Student: The target is bacterial holo-[acyl-carrier-protein] synthase: MVLGVGLDLVELERIKKIYQRYGNRFAQKILGTKELAHFQEKKNKIEFLASRFAVKEATVKALGTGFTQGINFKDIETLNTPQGKPYLSLSGEAKIWFQKLGAKHSWLSLTHNTLVAGAVVILEG

The starting binder is a nanobody, numbered sequentially along its chain: EVQLVESGGGLVQAGGSLRLSCAASGFTSGILRTDWYRQAPGKQRVVVASIYNDGSTKYSNSVKGRFTISRDNAKNTVYLQMNSLKPEDTAVYYCAADVWFSGGISIEYWGQGTQVTVSS

Folding the sequences together gives this model.
Amino acid sequence: MVLGVGLDLVELERIKKIYQRYGNRFAQKILGTKELAHFQEKKNKIEFLASRFAVKEATVKALGTGFTQGINFKDIETLNTPQGKPYLSLSGEAKIWFQKLGAKHSWLSLTHNTLVAGAVVILEG
Amino acid sequence: EVQLVESGGGLVQAGGSLRLSCAASGFTSGILRTDWYRQAPGKQRVVVASIYNDGSTKYSNSVKGRFTISRDNAKNTVYLQMNSLKPEDTAVYYCAADVWFSGGISIEYWGQGTQVTVSS
């Protein structure tokens, strides 16, 4: 049974403007420790930030919480296997709410083009 | 669920060596990666070494060449061999694991931490 669905689209130009204004302070505010380590290696900083922001937004929409209840952007990290496959790592309050929801299965997909980054998260019980 | 228990911390003189252990129990077959973090007094917690389920490893620049992460699959234990220790390596060291859940999502579990103090 589907317990939640979250979808988010993030314009790359919006992220570019924020990053131009705030630089690494923006990245440090939204990226968790493991994401930030990866971010420092990336050439396309804007695409990385936009995709991670979209995943974080989609996740809290699927949880039904938004960024409330003590849930931090840093609690929701998109990481990669050694083979490059993306996966979601939940910690902190995001982990607690995920477990409270009683989810037993979850699905993540993300995509981008030259204009937007998008993410969908589906939670099943 | 996964439970992680660190051990092996202590006091050591600069230039010395120490080996930390992170013993995992529970659903250990679901562990995708295990990370060693450290948190020095007044500093943010940072990742120093990682080992993935395929055996590949990553290190921060501050420890590369001095620290080695490894795993004993038979014991479900991840080690951090720390050589050529410096006073700036003084910190509480934590292990954490990302454990597979499903559909591209994992849950992160943490150990309690172990203190490493490097005296000059």

Where do they meet?

Tutor: The binder's CDR3 pairs its backbone with a target strand at L88 and L90 and lays side chains against target F98. Acidic binder residues gather around target K34, while CDR2 rests on target P82. All structures and binding outcomes here are computational estimates, and none has been measured.

Student: The first candidate has Y to H at position 52, F to M at position 101 and S to N at position 106. How should it rank against the start?

Tutor: Binder Y52 touches target P82, F101 touches target F98, A103 and K104, and binder S106 pairs with the strand beside target Y87. The candidate is predicted to rank far below, with no reliable placement. Lost aromatic packing or crowding at the strand could be responsible.

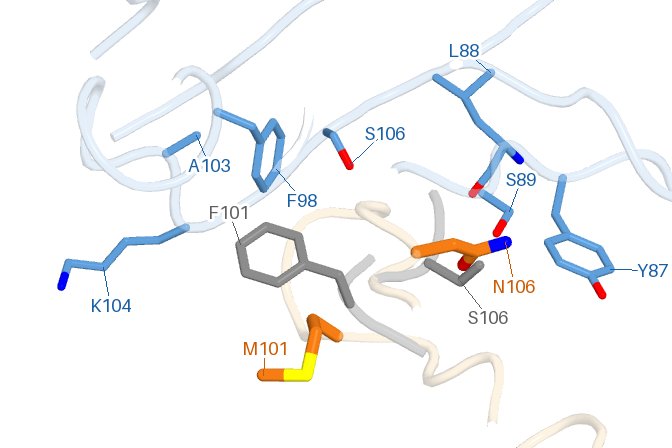
S to N at position 106 and F to M at position 101 are overlaid on the earlier pose near target Y87 and F98, with old side chains gray, new ones orange and target residues blue. These views use one predicted model apiece and draw its polar contacts as dashes; some don't hold up in repeat predictions, and the text doesn't count them.

Student: Does S to M at position 102 with G to P at position 103 lose affinity?

Tutor: Binder S102 touches target H105 and S106, and G103 makes backbone hydrogen bonds to target S106 and L108. Yes, predicted affinity falls. No dependable pose emerges to explain why, and neither mutation can be blamed separately.

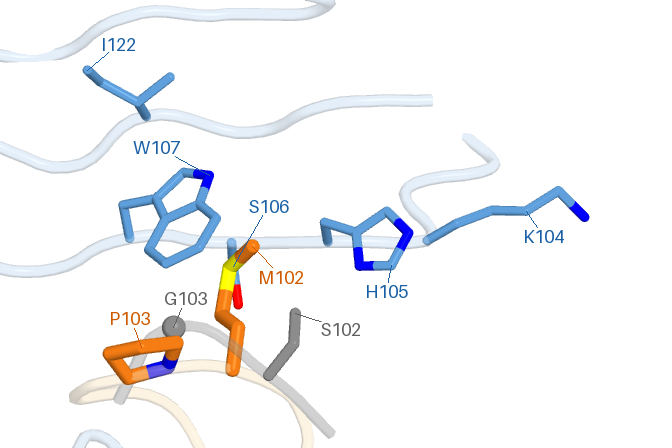
S to M at position 102 and G to P at position 103 are overlaid on the earlier pose beside target H105 and S106.

Student: What do D to E at position 98, S to A at position 106 and E to L at position 108 do to the complex?

Tutor: Binder D98 and E108 both form salt bridges with target K34, though E108 also lies near the acidic target E77. D98 hydrogen-bonds to target Y87 and S89, and binder S106 pairs with the strand. The modelled complex strengthens, making this the running best. E98 keeps the bonds to K34 and S89, though it too approaches E77. Binder A106 and L108 preserve the strand pairing, with L108 against target S91. Removing a charge from an acidic cluster may help.

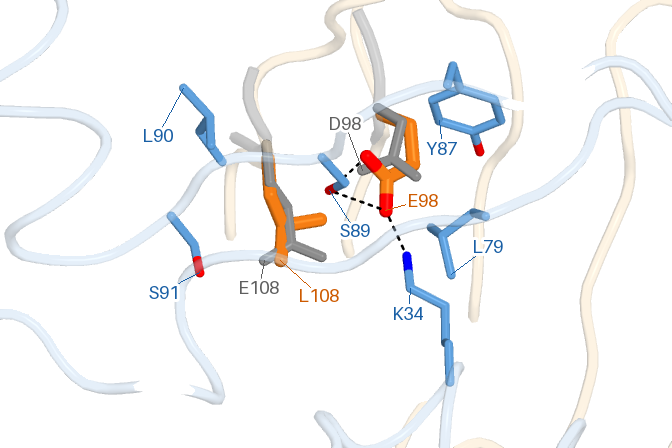
E to L at position 108 and D to E at position 98 appear with target K34, S89 and S91.

Student: Where does L to E at position 108 alone rank?

Tutor: Binder L108 rests on target S91, and its backbone bonds to target L90 and K95. The reversal is predicted far below the running best, without a trustworthy pose. Leucine therefore matters here, perhaps because glutamate is repelled by target E77 and binder E98.

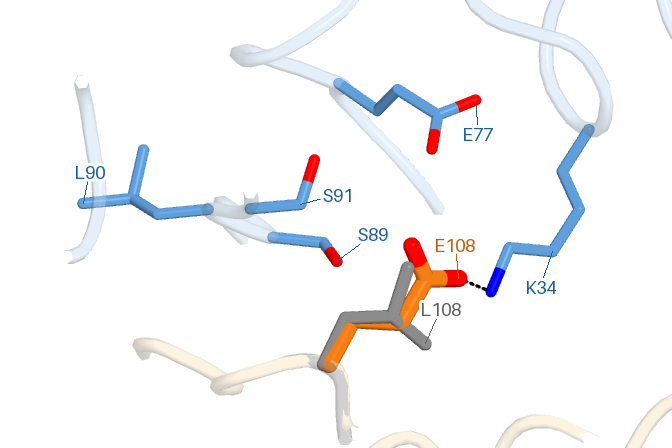
L to E at position 108 is shown with target K34, E77 and S91.

Student: Does R to E at position 33 cost affinity?

Tutor: Binder R33, in CDR1, holds a positive charge near target K34. No, predicted affinity rises, and the mutation is carried forward. E33 forms a salt bridge with K34 and a hydrogen bond with target Y87, so attraction probably replaces repulsion.

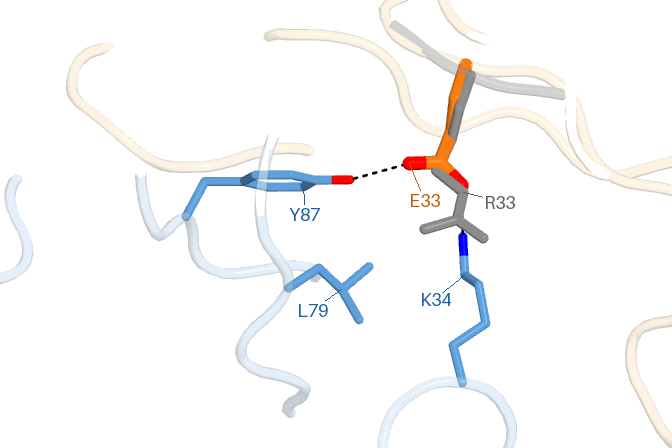
R to E at position 33 is shown with target K34, L79 and Y87.

Student: How do G to P at position 103 and G to V at position 104 affect the complex?

Tutor: Binder G103 only grazes target S106, W107 and L108, while G104 pairs with the backbone of target L88. The complex is predicted to strengthen, and both mutations join the running best. V104 keeps that pairing and packs against target S106, W107 and L108. P103 makes no lasting contact, so any contribution from it may come through stiffening the loop.

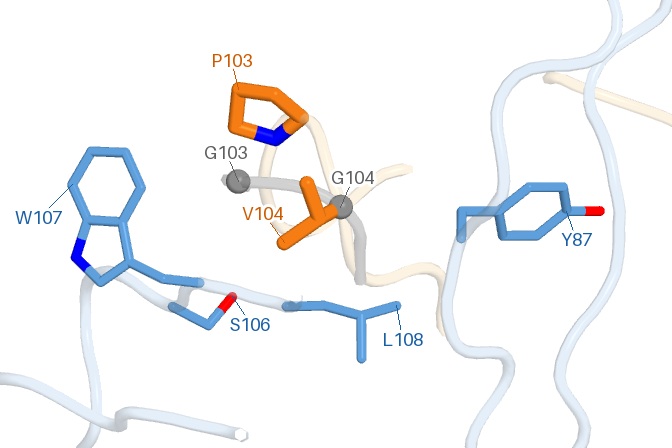
G to V at position 104 and G to P at position 103 appear beside target S106, W107 and L108.

Student: How should P to G at position 103 rank?

Tutor: Binder P103 has no consistent partner on the target. The candidate falls far below the running best in the predictions and cannot be placed reliably. Contacts do not explain this, but proline may hold the loop in a useful shape, at least beside binder V104.

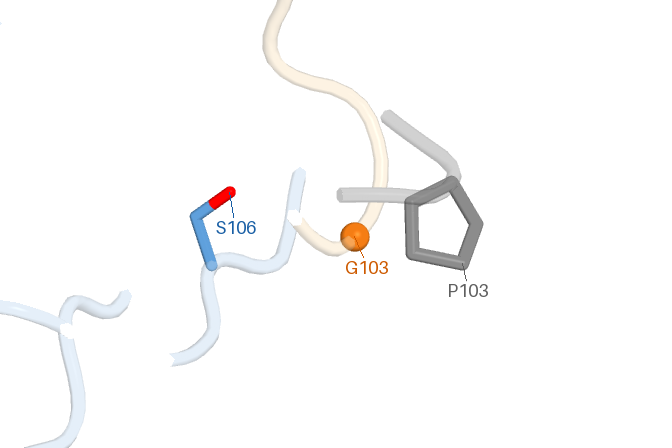
P to G at position 103 is shown near target S106.

Student: Is affinity lost with V to G at position 104 and I to L at position 107?

Tutor: Binder V104 lies against target S106, W107 and L108, and I107 against target L90, K95 and F98. No, computed affinity improves, giving a new running best. G104 gives up the packing but keeps its backbone bond, while L107 retains its neighbours and also reaches target Q99. Leucine may fit that helix better, though its effect is not isolated.

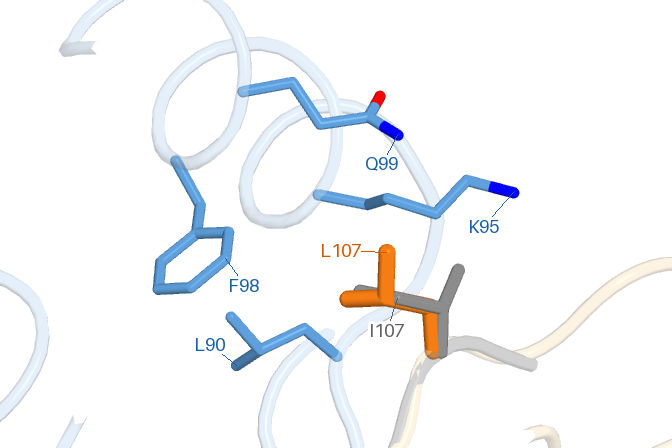
I to L at position 107 appears among target L90, K95, F98 and Q99.

Student: What do Y to I at position 52 and F to W at position 101 do to binding strength?

Tutor: Binder Y52 sits on target P82, and F101 on target F98, A103 and K104. Predicted binding weakens. I52 still touches P82, while W101 packs against target F98 and Q99 and hydrogen-bonds to the A103 backbone. Binder E33 loses its bond to target Y87. Either replacement might nudge the binder out of position.

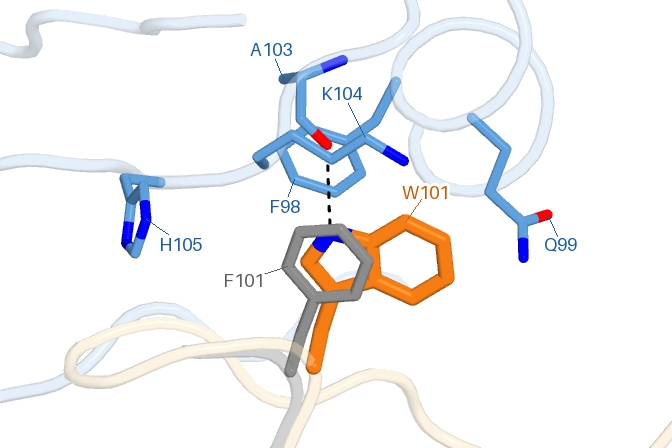
F to W at position 101 is shown with target F98, Q99 and A103.

Student: Where does S to T at position 102 rank?

Tutor: Binder S102 lightly brushes target K104, H105 and S106. The prediction is about level with the running best, so serine stays. T102 bonds to the target K104 backbone and packs against the other two, while binder D54 loses a hydrogen bond to target Q83. These small changes may offset each other.

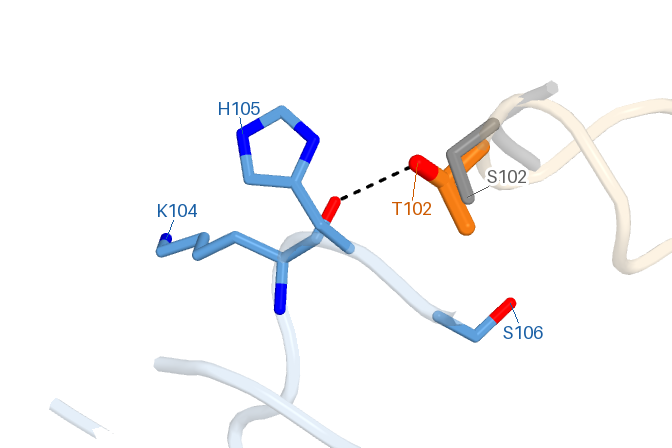
S to T at position 102 appears beside target K104, H105 and S106.

Student: Do E to A at position 33 and L to E at position 107 reduce affinity?

Tutor: Binder E33 bonds to target K34 and Y87, and L107 nestles among target L90, K95, F98 and Q99. Yes, expected affinity drops sharply, and the pose becomes uncertain. Removing a salt bridge and pushing a charge against hydrophobic side chains could each be costly.

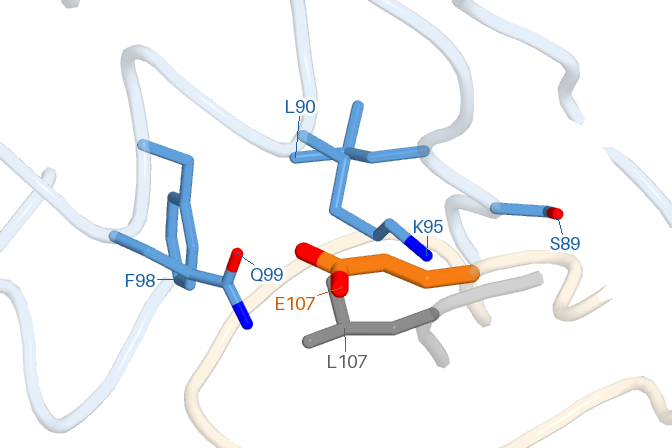
L to E at position 107 is overlaid on the earlier pose near target L90, K95 and F98.

Student: What happens to the complex with A to H at position 106 and L to N at position 108?

Tutor: Both binder residues pair with the strand, A106 touching target Y87 and L108 touching target S91. The modelled complex is much weaker. The pairing survives and N108 hydrogen-bonds to S91, but binder L32 and E33 lose their contacts with Y87. Histidine may crowd that tyrosine, and asparagine may poorly replace leucine's packing.

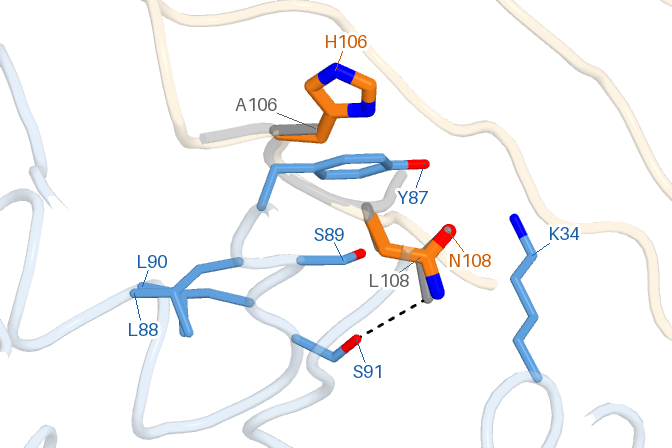
L to N at position 108 and A to H at position 106 appear with target Y87, L90 and S91.

Student: How should E to D at position 98 with A to K at position 106 rank?

Tutor: Binder E98 bonds to target K34 and S89, and A106 lies against target Y87. The predicted rank is far below the running best, with no settled pose. Aspartate reaches K34 in the starting design, so I suspect the long, positive lysine more, although the pair leaves that open.

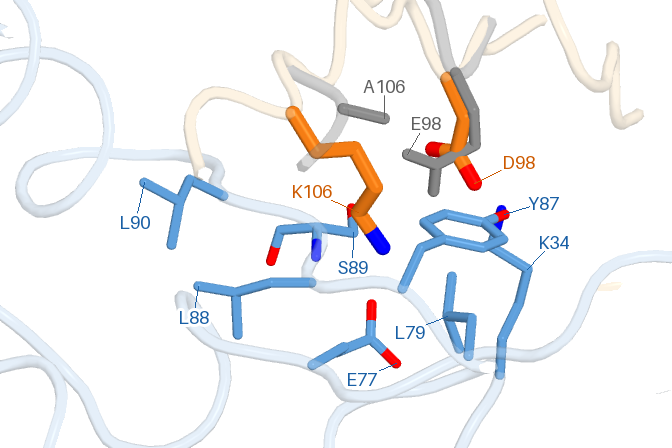
A to K at position 106 and E to D at position 98 are overlaid on the earlier pose near target K34, E77 and Y87.

Student: Does affinity suffer with F to L at position 101, I to L at position 105 and L to D at position 108?

Tutor: Binder F101 and I105 share target F98, I105 also touches target L88, L90 and S106, and binder L108 meets target S91. Yes, the predicted loss is large, leaving no credible pose. The acid at 108 echoes the earlier glutamate, but altered hydrophobic packing could contribute too.

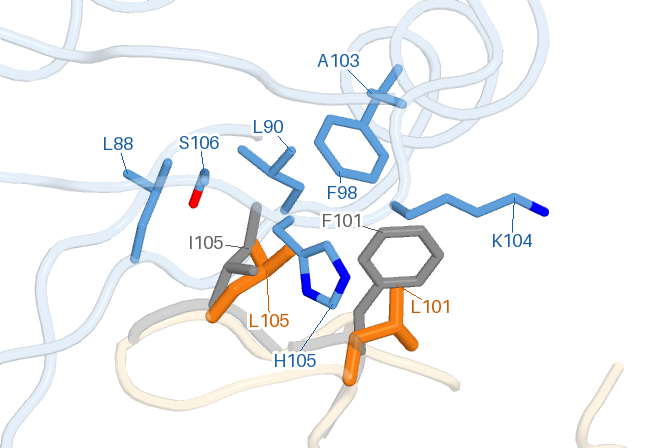
I to L at position 105 and F to L at position 101 appear with target L88, L90 and F98.

Student: What does A to Y at position 106 do to the strength of the complex?

Tutor: Binder A106 touches target Y87 and pairs with target L88 and L90. The complex is predicted to weaken. Y106 keeps those contacts, but binder W100 no longer packs against Y87, suggesting that the large ring competes for space.

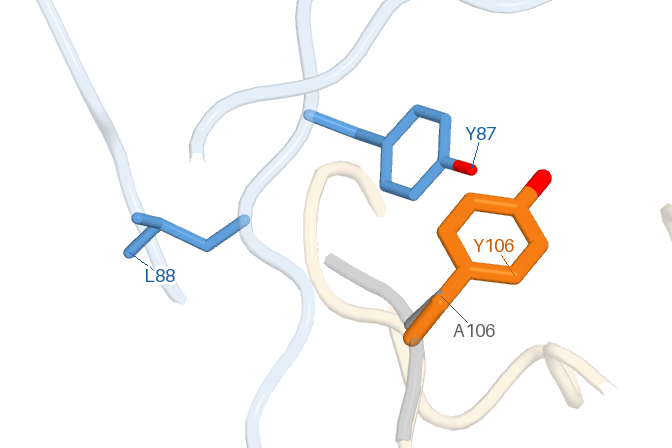
A to Y at position 106 is shown beside target Y87 and L88.

Student: Which design is best overall?

Tutor: It is the running best that introduces L107, predicted far above the start and with a confidently modelled interface. It carries R to E at position 33, D to E at position 98, G to P at position 103, S to A at position 106, I to L at position 107 and E to L at position 108.

Its sequence is: EVQLVESGGGLVQAGGSLRLSCAASGFTSGILETDWYRQAPGKQRVVVASIYNDGSTKYSNSVKGRFTISRDNAKNTVYLQMNSLKPEDTAVYYCAAEVWFSPGIALLYWGQGTQVTVSS

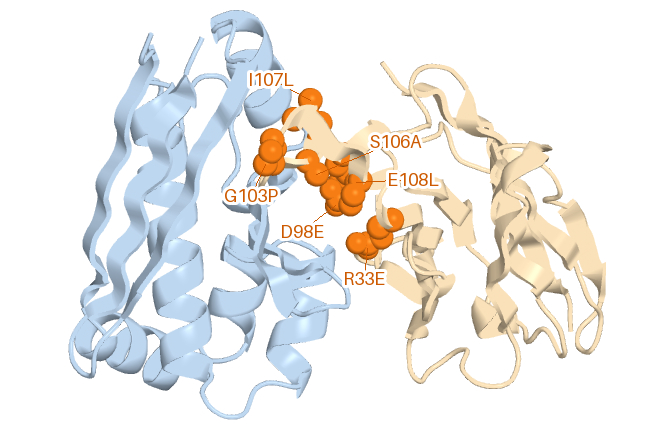
The final complex shows the target in pale blue and the binder in pale orange, with side chains that differ from the start as orange spheres.

Student: What does this target want from a binder?

Tutor: The predictions favor a CDR3 whose backbone at 104, 106 and 108 pairs with target L88 and L90, with hydrophobic binder F101, I105 and L107 around target F98. They favor acids at binder 33, 35 and 98 around target K34, a small alanine at 106 beside target Y87, leucine at 108, and proline at 103, probably for loop shape. They argue against arginine at 33, bulk at 106 and an acid at 108. Less certainly, because those mutations come in combinations, they also discourage a charge at 107 and replacing the phenylalanine at 101.